A binder for this site on the Hedgehog/Intein (Hint) domain-containing protein from Rhodobacterales had to meet two kinds of chemistry at once. Helices presented tryptophan, alanine, isoleucine and leucine side chains, which are favorably buried away from water. Beside them lay charged side chains and exposed backbone, which are costly to bury without polar partners. Substitutions in a nanobody (VHH) directed at this mixed surface were tried one at a time, each on the best design so far, called the template. All structures and outcomes described here were computed with a structural model and, although plausible, were not verified by experiment.

Target sequence: MTPPADHRRHDSALDKAPWLDDASLPVGTTLLTLDGALPVEHLVPGDRVITRDGAYRLRAALRHTVPQGLRMVRVSRNALGGKPDTDITLPARQRVLIRDWRARAIYNTPQACVPVERLIDGEYVRWTVDTPAYVISLHFDRPVILYAAGLELQSTARLAPPVSGAP

Starting nanobody sequence: QVQLVESGGGLVQPGGSLRLSCAASRSISSFFYMGWYRQAPGKERESVASHLRGGNTFYADSVKGRFTISRDNAKNTVYLQMNSLKPEDTAVYYCTTPDPSTSRFSWGQGTQVTVSS

A model of the two together, with the target as the first chain:
Amino acid sequence: MTPPADHRRHDSALDKAPWLDDASLPVGTTLLTLDGALPVEHLVPGDRVITRDGAYRLRAALRHTVPQGLRMVRVSRNALGGKPDTDITLPARQRVLIRDWRARAIYNTPQACVPVERLIDGEYVRWTVDTPAYVISLHFDRPVILYAAGLELQSTARLAPPVSGAP
Amino acid sequence: QVQLVESGGGLVQPGGSLRLSCAASRSISSFFYMGWYRQAPGKERESVASHLRGGNTFYADSVKGRFTISRDNAKNTVYLQMNSLKPEDTAVYYCTTPDPSTSRFSWGQGTQVTVSS
């Protein structure tokens, strides 16, 4: 009995920062909630976050220190069909829902939900090491699509593992 | 406005290969996106292959594994290598680049590809 999917972790950057697969947002990012627009670092479990499919209770909000030198993706204001409404930095594997010309031109569909690193163009969506000191990973009982700086970001239903020694 | 000129189309038998070229009036190194579209008679224009500056490439499911998009900045040219051609690949092929902020596309005049026995 060897579970083939998890008998050995893949030795990648994800093994060093597993929260990178989650909806992990820079400190200062504003999310819509039923109690108003709140910075992500002010969210607590039980807060009702506005998502594309309604309001859902936040299960966990965990702070993570971003390792020095970790590469992330900077998305320029308005780059993705008038969004985001300010420059934002995202983990490379953060999935974004796009509805602008890229959805039709690249995916032949009116919308697509793709890792932001797939959209790197060297101009409006680009690699950066000028990253936030902290991100907040957000966890729900189900997959949701959040609104962060106007971008639609996919959150997984995966609770991040406990982070030893981190605030 | 950038001028784009496609070439390399023609008549080819099924299973054959063609290489399309797209020449630009200014340096393609400044284009964050270059794409190939095709339009068959009676159909809407559809994206076939895309190349983002940064190296990512994308293909329609119908051509994945058979077509390859590439850039040659030194020759100021974008290519579409088409292998294992099928009759359903018959179309006018266009190269294009858009302004990401406005969604305005610059298009070439197109080059005809006909796959017939």
């Amino acid at each position: 009995m060897t579970p083939p999917a998890d008998h050995r972790r893949h030795d990648s950057a994800l093994d060093k920062a597993p929260w990178l697969d989650d909806a992990s947002l820079p400190v200062g990012t504003t999310l819509l909630t039923l109690d108003g627009a709140l910075p992500v670092e002010h969210l607590v479990p039980g807060d009702r976050v506005i998502t594309r499919d309604g309001a859902y209770r936040l299960r966990a909000a965990l702070r993570h220190t971003v390792p020095q030198g970790l590469r992330m993706v900077r998305v320029s204001r308005n780059a993705l069909g008038g969004k985001p409404d300010t420059d934002i930095t995202l983990p490379a594997r953060q999935r974004v829902l796009i509805r602008d010309w890229r959805a039709r031109a690249i995916y032949n569909t009116p919308q697509a939900c793709v890792p932001v690193e797939r959209l790197i163009d060297g101009e409006y969506v680009r690699w950066t090491v000028d990253t936030p000191a902290y991100v907040i990973s957000l966890h729900f009982d189900r997959p949701v699509i959040l609104y962060a700086a106007g971008l639609e970001l996919q959150s997984t239903a995966r609770l991040a593992p406990p982070v030893s020694g981190a605030p | 406005q950038v001028q784009l000129v496609e070439s390399g189309g023609g008549l080819v038998q099924p299973g054959g290969s063609l290489r399309l070229s797209c020449a630009a009036s200014r340096s393609i190194s400044s284009f964050f996106y270059m794409g190939w579209y095709r339009q068959a008679p009676g159909k809407e224009r559809e994206s076939v292959a895309s190349h983002l500056r940064g190296g990512n490439t994308f293909y329609a499911d119908s051509v994945k594994g058979r077509f390859t998009i590439s850039r040659d900045n030194a020759k100021n040219t974008v290519y579409l290598q088409m292998n294992s051609l099928k009759p359903e690949d018959t179309a006018v092929y266009y190269c294009t680049t858009p302004d990401p902020s406005t969604s305005r596309f610059s298009w070439g005049q197109g080059t005809q590809v006909t796959v017939s026995s």

Residues were numbered sequentially along each chain, not by an antibody scheme. In the starting model, the binder's CDR3 gathered around target Trp101, CDR1 reached both that tryptophan and the target loop running from Ile120 to Tyr124, and CDR2 lay along target residues Glu117 to Glu123. Binder framework residues Tyr37 and Ser47 met the target helix at Ala105.

Trial 1 made the substitution L52V in CDR2, where the leucine had rested against target Leu119, Ile120 and Asp121. The variant came out far behind the template in the prediction. It could not be placed reliably on the target, so its contacts were unknown. Valine is also hydrophobic, but it is shorter and branches closer to the backbone, which suggested that this position depended on the particular reach and shape of leucine.

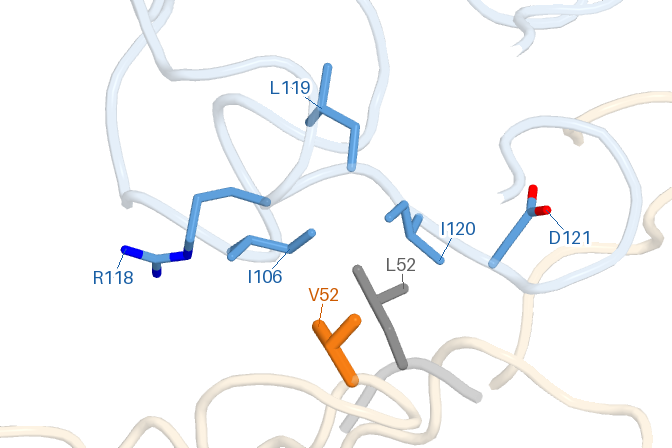
L52V is shown with the old side chain in gray, the new one in orange, and target Ile106, Arg118, Leu119, Ile120 and Asp121 in blue. Throughout, dashed lines are the polar contacts of just the one model drawn; the text follows the consensus of the predictions, so the two can differ.

Trial 2, S103G, removed the side chain of a CDR3 serine that lay against target Trp101. This variant was predicted to bind worse, and no dependable binding geometry emerged for it. Glycine may have given up a useful contact with the indole ring while also making the loop more flexible.

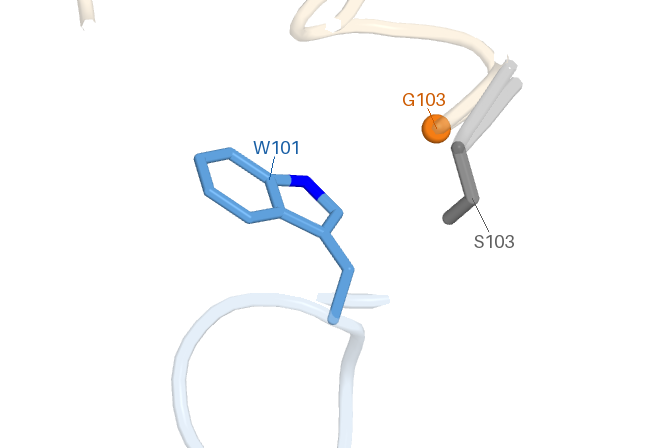
S103G is overlaid on the template's pose beside target Trp101.

In trial 3, N56R replaced a CDR2 asparagine that hydrogen-bonded to the backbone of target Glu117 and Arg118 and also leaned on Arg118. The substitution was expected to hurt badly. The model left the complex unresolved, but a long, charged side chain seemed unlikely to reproduce the close backbone bonds of a compact amide, especially beside the target's own arginine.

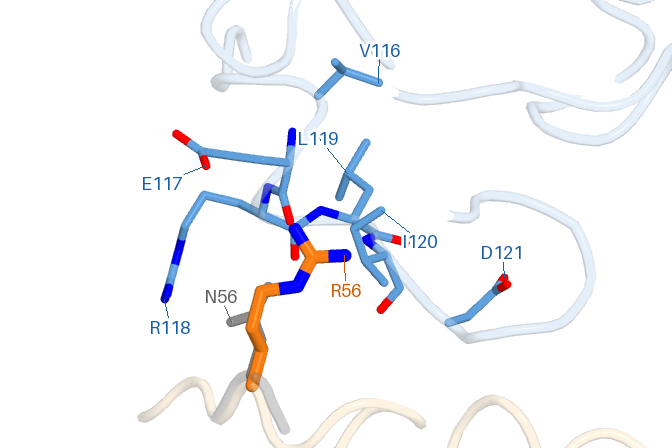
N56R is overlaid on the template's pose, with target residues Val116 through Asp121.

Trial 4 put valine at the same position, N56V, again replacing the amide that engaged target Glu117 and Arg118. Predicted binding was much worse than for the template, and the variant's placement was uncertain. A valine side chain cannot form hydrogen bonds, so it probably left the target backbone without a polar partner.

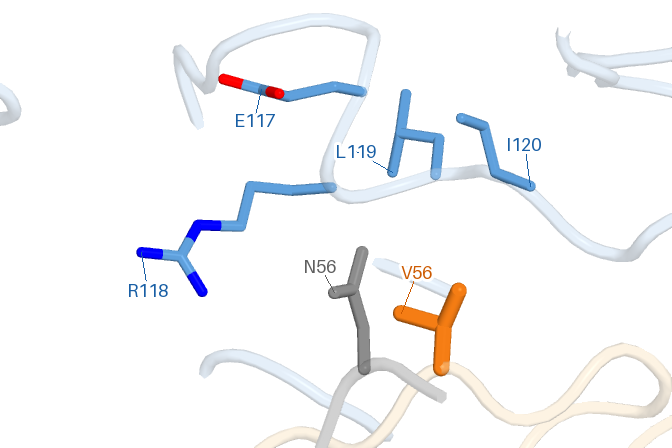
N56V is shown with target Glu117, Arg118, Leu119 and Ile120.

Trial 5 introduced G54D in CDR2, at a glycine that only grazed target Ile120. The prediction put this variant far behind, and the starting design remained the template. No trustworthy contacts could be assigned to the aspartate. Glycine permits backbone angles and close approaches that other residues disfavor, and the CDR2 turn may have needed that freedom.

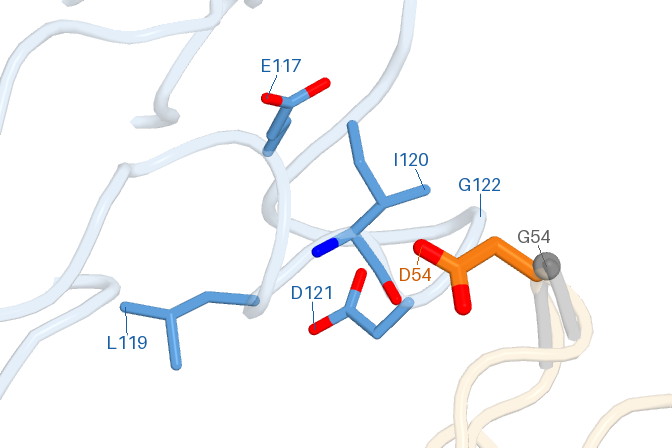
G54D is overlaid on the template's pose near target Glu117 and Leu119 through Gly122.

Trial 6 turned to CDR1 with F32L, where the phenylalanine had contacted target Trp101, Asp121 and Tyr124. The variant was predicted to bind better and became the template. Leu32 still lay against target Asp121 and Tyr124 but no longer reached Trp101, and binder Pro100 lost its contact with target Tyr124. These losses did not explain the gain. One possibility was that a smaller, more adaptable side chain fitted beside the target loop with less strain than a rigid ring.

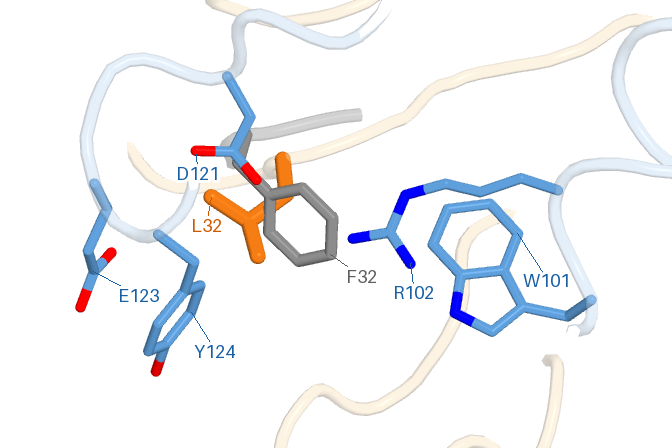
F32L is shown with target Trp101, Arg102, Asp121, Glu123 and Tyr124.

Trial 7 tested L52F in the new template, in which binder Leu52 sat against target Ile106 and Leu119. This substitution was expected to hurt severely, and the model offered no reliable arrangement of the two proteins. Since both a smaller and a larger hydrophobic residue had fared poorly here, the patch appeared to select for shape as well as nonpolar character.

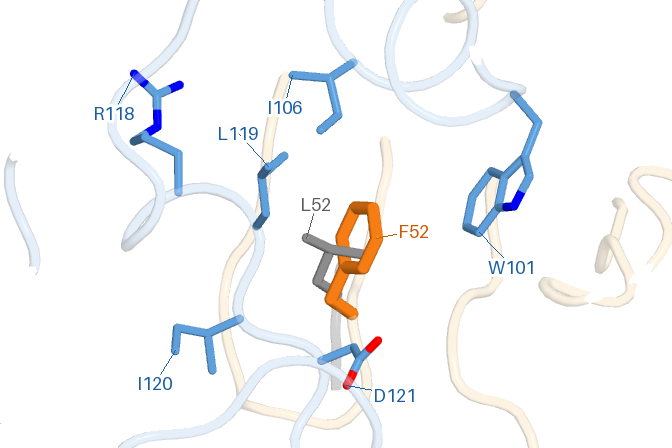
L52F is shown with target Trp101, Ile106 and Arg118 through Asp121.

In trial 8, S103Q lengthened the CDR3 side chain that touched target Trp101. The variant came out ahead in the prediction, so Gln103 was carried forward alongside Leu32. The glutamine contacted the same tryptophan and gained no new partner. Its methylene groups and flat amide may have covered the ring more fully than serine did, a reading consistent with the setback when glycine removed the side chain altogether.

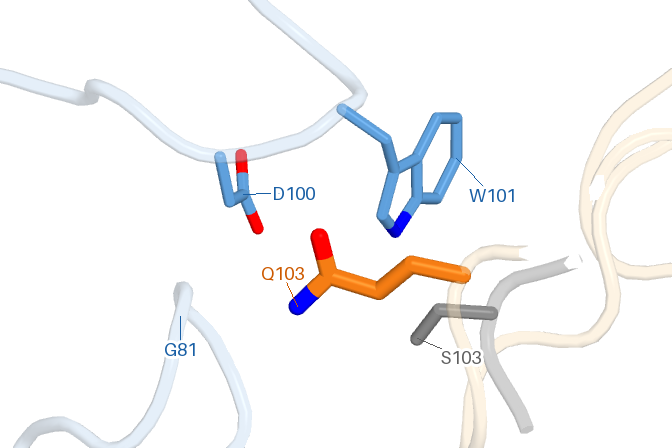
S103Q is shown with target Gly81, Asp100 and Trp101.

Trial 9, L32Y, exchanged the CDR1 leucine lying against target Asp121 and Tyr124 for tyrosine. It was predicted to bind worse than the template, and leucine was retained. Tyr32 kept those contacts and added target Trp101 and Glu123, while binder Leu52 gained contact with target Ile120 and binder Arg53 bonded to the backbone of target Gly122. On the helical side, however, binder Tyr33, Gln103 and Phe105 lost their packing against target Ile106, Trp101 and Ala105, respectively. The aromatic ring may have tilted the binder toward the loop at the expense of the helix, in keeping with the earlier advantage of leucine over phenylalanine.

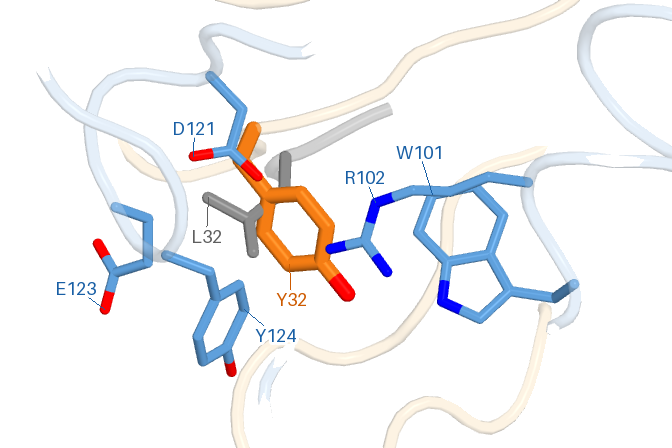
L32Y is shown with target Trp101, Arg102, Asp121, Glu123 and Tyr124.

Trial 10 placed a neutral amide in the CDR2 turn with G54N. In this template the glycine lightly brushed target Ile120, Asp121 and Gly122. The variant fell far behind in the prediction and had no well-defined position on the target. Because asparagine resembles aspartate but is uncharged, repulsion from the acidic target loop could not account for both results, and the loss of glycine itself was the likelier cause.

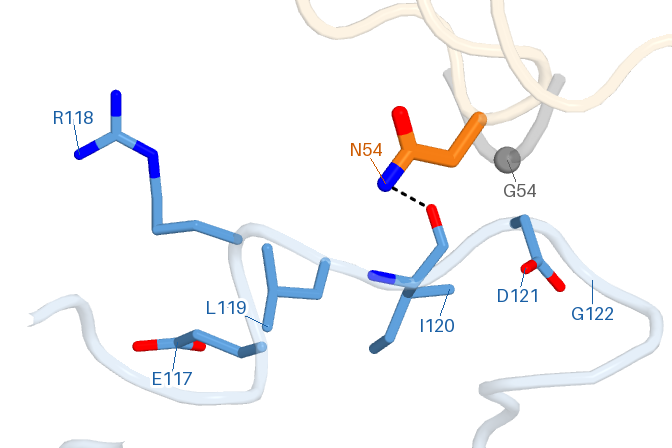
G54N is shown with target residues Glu117 through Gly122.

Trial 11 made P98V in CDR3, where the proline had packed against target Trp101. The substitution was expected to help, and it joined F32L and S103Q in the template. Val98 preserved the tryptophan contact, while binder Tyr33 lost its hydrogen bond to the backbone of target Ala105. The contacts therefore gave no clear reason for the improvement. Removing the proline ring may have let CDR3 settle more comfortably while keeping a small hydrophobic group against the indole.

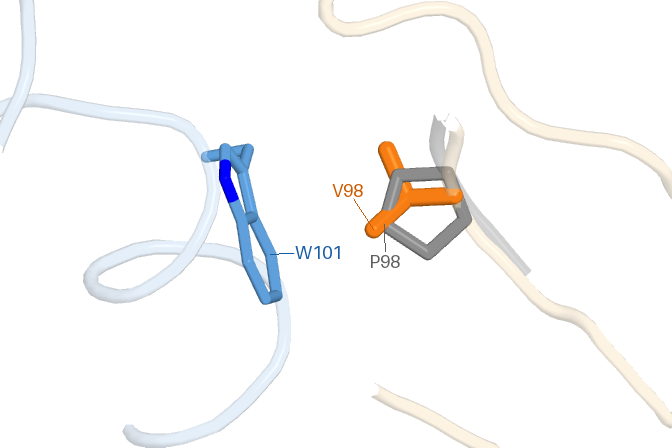
P98V is shown beside target Trp101.

In trial 12, N56D swapped a carboxylate for the CDR2 amide that bonded to the backbone of target Glu117 and Arg118 and rested on Arg118. The variant was predicted to bind much worse. Asp56 formed a salt bridge with target Arg118 in place of those interactions. Elsewhere, binder Arg53 lost its bond to the backbone of target Asp121, the backbone of binder Thr57 lost its bond to target Arg118, and binder Phe58 came away from target Tyr107. Aspartate nearly matches asparagine in shape, but its charged side chain cannot donate a hydrogen bond. Together with the arginine and valine results, this pointed to a need for a short donor that a salt bridge could not replace.

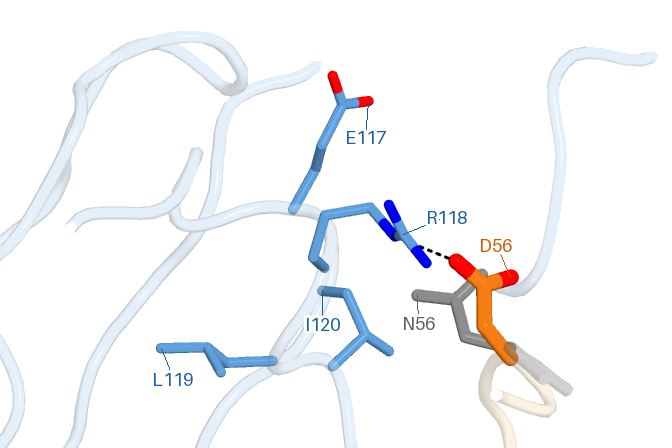
N56D is shown with target Glu117, Arg118, Leu119 and Ile120.

Trial 13, G54T, added a small branched side chain where the CDR2 glycine had skimmed target Ile120, Asp121 and Gly122. In the prediction it trailed the template by a wide margin. Thr54 packed against target Ile120 and Asp121, and target Ala105 gained a backbone hydrogen bond from binder Tyr37 and packing from binder Ser47. However, binder Leu52 separated from target Ile106 and Leu119, and binder Arg53 lost its bond to the backbone of target Asp121. The added bulk seemed to have displaced CDR2 from more valuable contacts.

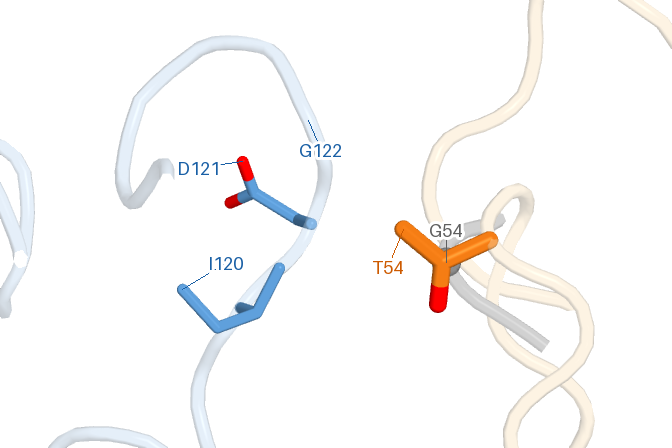
G54T is shown with target Ile120, Asp121 and Gly122.

Trial 14 gave the same glycine, at the edge of target Ile120 to Gly122, a longer and more flexible replacement with G54E. The change was expected to hurt greatly. Glu54 lay against that stretch of the loop, but target Arg118 lost both its packing with binder Asn56 and its hydrogen bond to the backbone of binder Thr57. As with threonine, new local contacts apparently came at the expense of neighboring ones, suggesting that the turn could not accept a side chain without shifting.

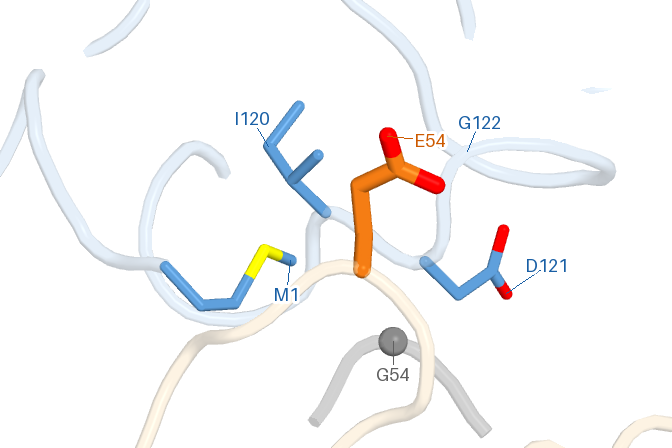
G54E is shown with target Met1, Ile120, Asp121 and Gly122.

Trial 15 applied S50F to a CDR2 serine that hydrogen-bonded to the backbone of target Ala105. Binding was predicted to be far worse, and the template was kept. No credible complex was obtained. Phenylalanine lacks the hydroxyl group and was probably also too large for a position so close to the target helix, although this trial could not separate the two effects.

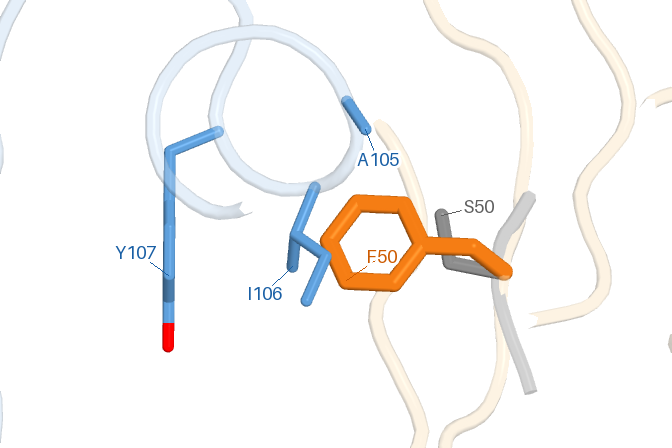
S50F is overlaid on the template's pose beside target Ala105, Ile106 and Tyr107.

The best design overall carried F32L, P98V and S103Q. It came out far ahead of the starting nanobody in the prediction, and its interface was modelled with confidence.

Final nanobody sequence: QVQLVESGGGLVQPGGSLRLSCAASRSISSFLYMGWYRQAPGKERESVASHLRGGNTFYADSVKGRFTISRDNAKNTVYLQMNSLKPEDTAVYYCTTVDPSTQRFSWGQGTQVTVSS

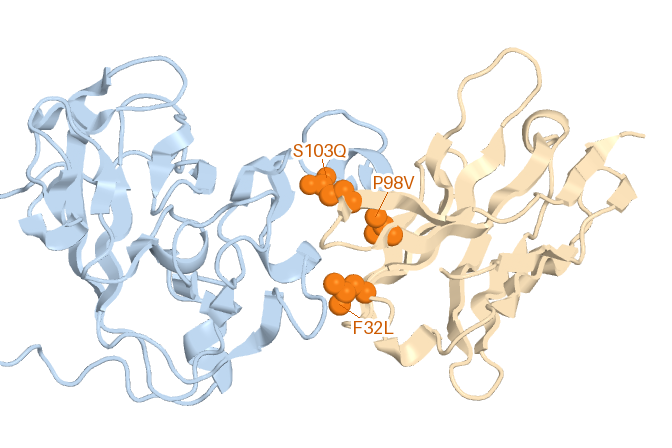
The whole final complex is shown with the target in pale blue, the binder in pale orange, and the side chains that differ from the start as orange spheres.

Taken together, the predictions favored a binder that surrounded target Trp101 while precisely matching the nearby exposed backbone. Binder Tyr33, Val98, Gln103 and Phe105 covered the tryptophan, with valine preferred to proline at position 98 and glutamine to serine or glycine at position 103. At binder position 32, leucine against target Asp121 and Tyr124 was favored over either aromatic residue tried. The final model also had binder Ser47 bonded to target Ala105 and Asn108, binder Arg53 paired with target Glu123, binder Thr57 bonded through its backbone to target Arg118, and binder Phe58 against target Ile106, Tyr107 and Arg118, although these positions were never varied.

In CDR2, the predictions favored a small hydroxyl side chain at position 50 for the backbone of target Ala105, leucine at 52 for target Ile106 and Leu119, glycine at 54 beside the target loop, and a short neutral amide at 56 for the backbone of target Glu117 and Arg118. They argued against aromatic bulk at 50, a change of size at 52, any of the side chains tried at 54, and charged or nonpolar residues at 56. Above all, they disfavored new packing or a new salt bridge gained at the cost of the existing fit between CDR2 and the target backbone.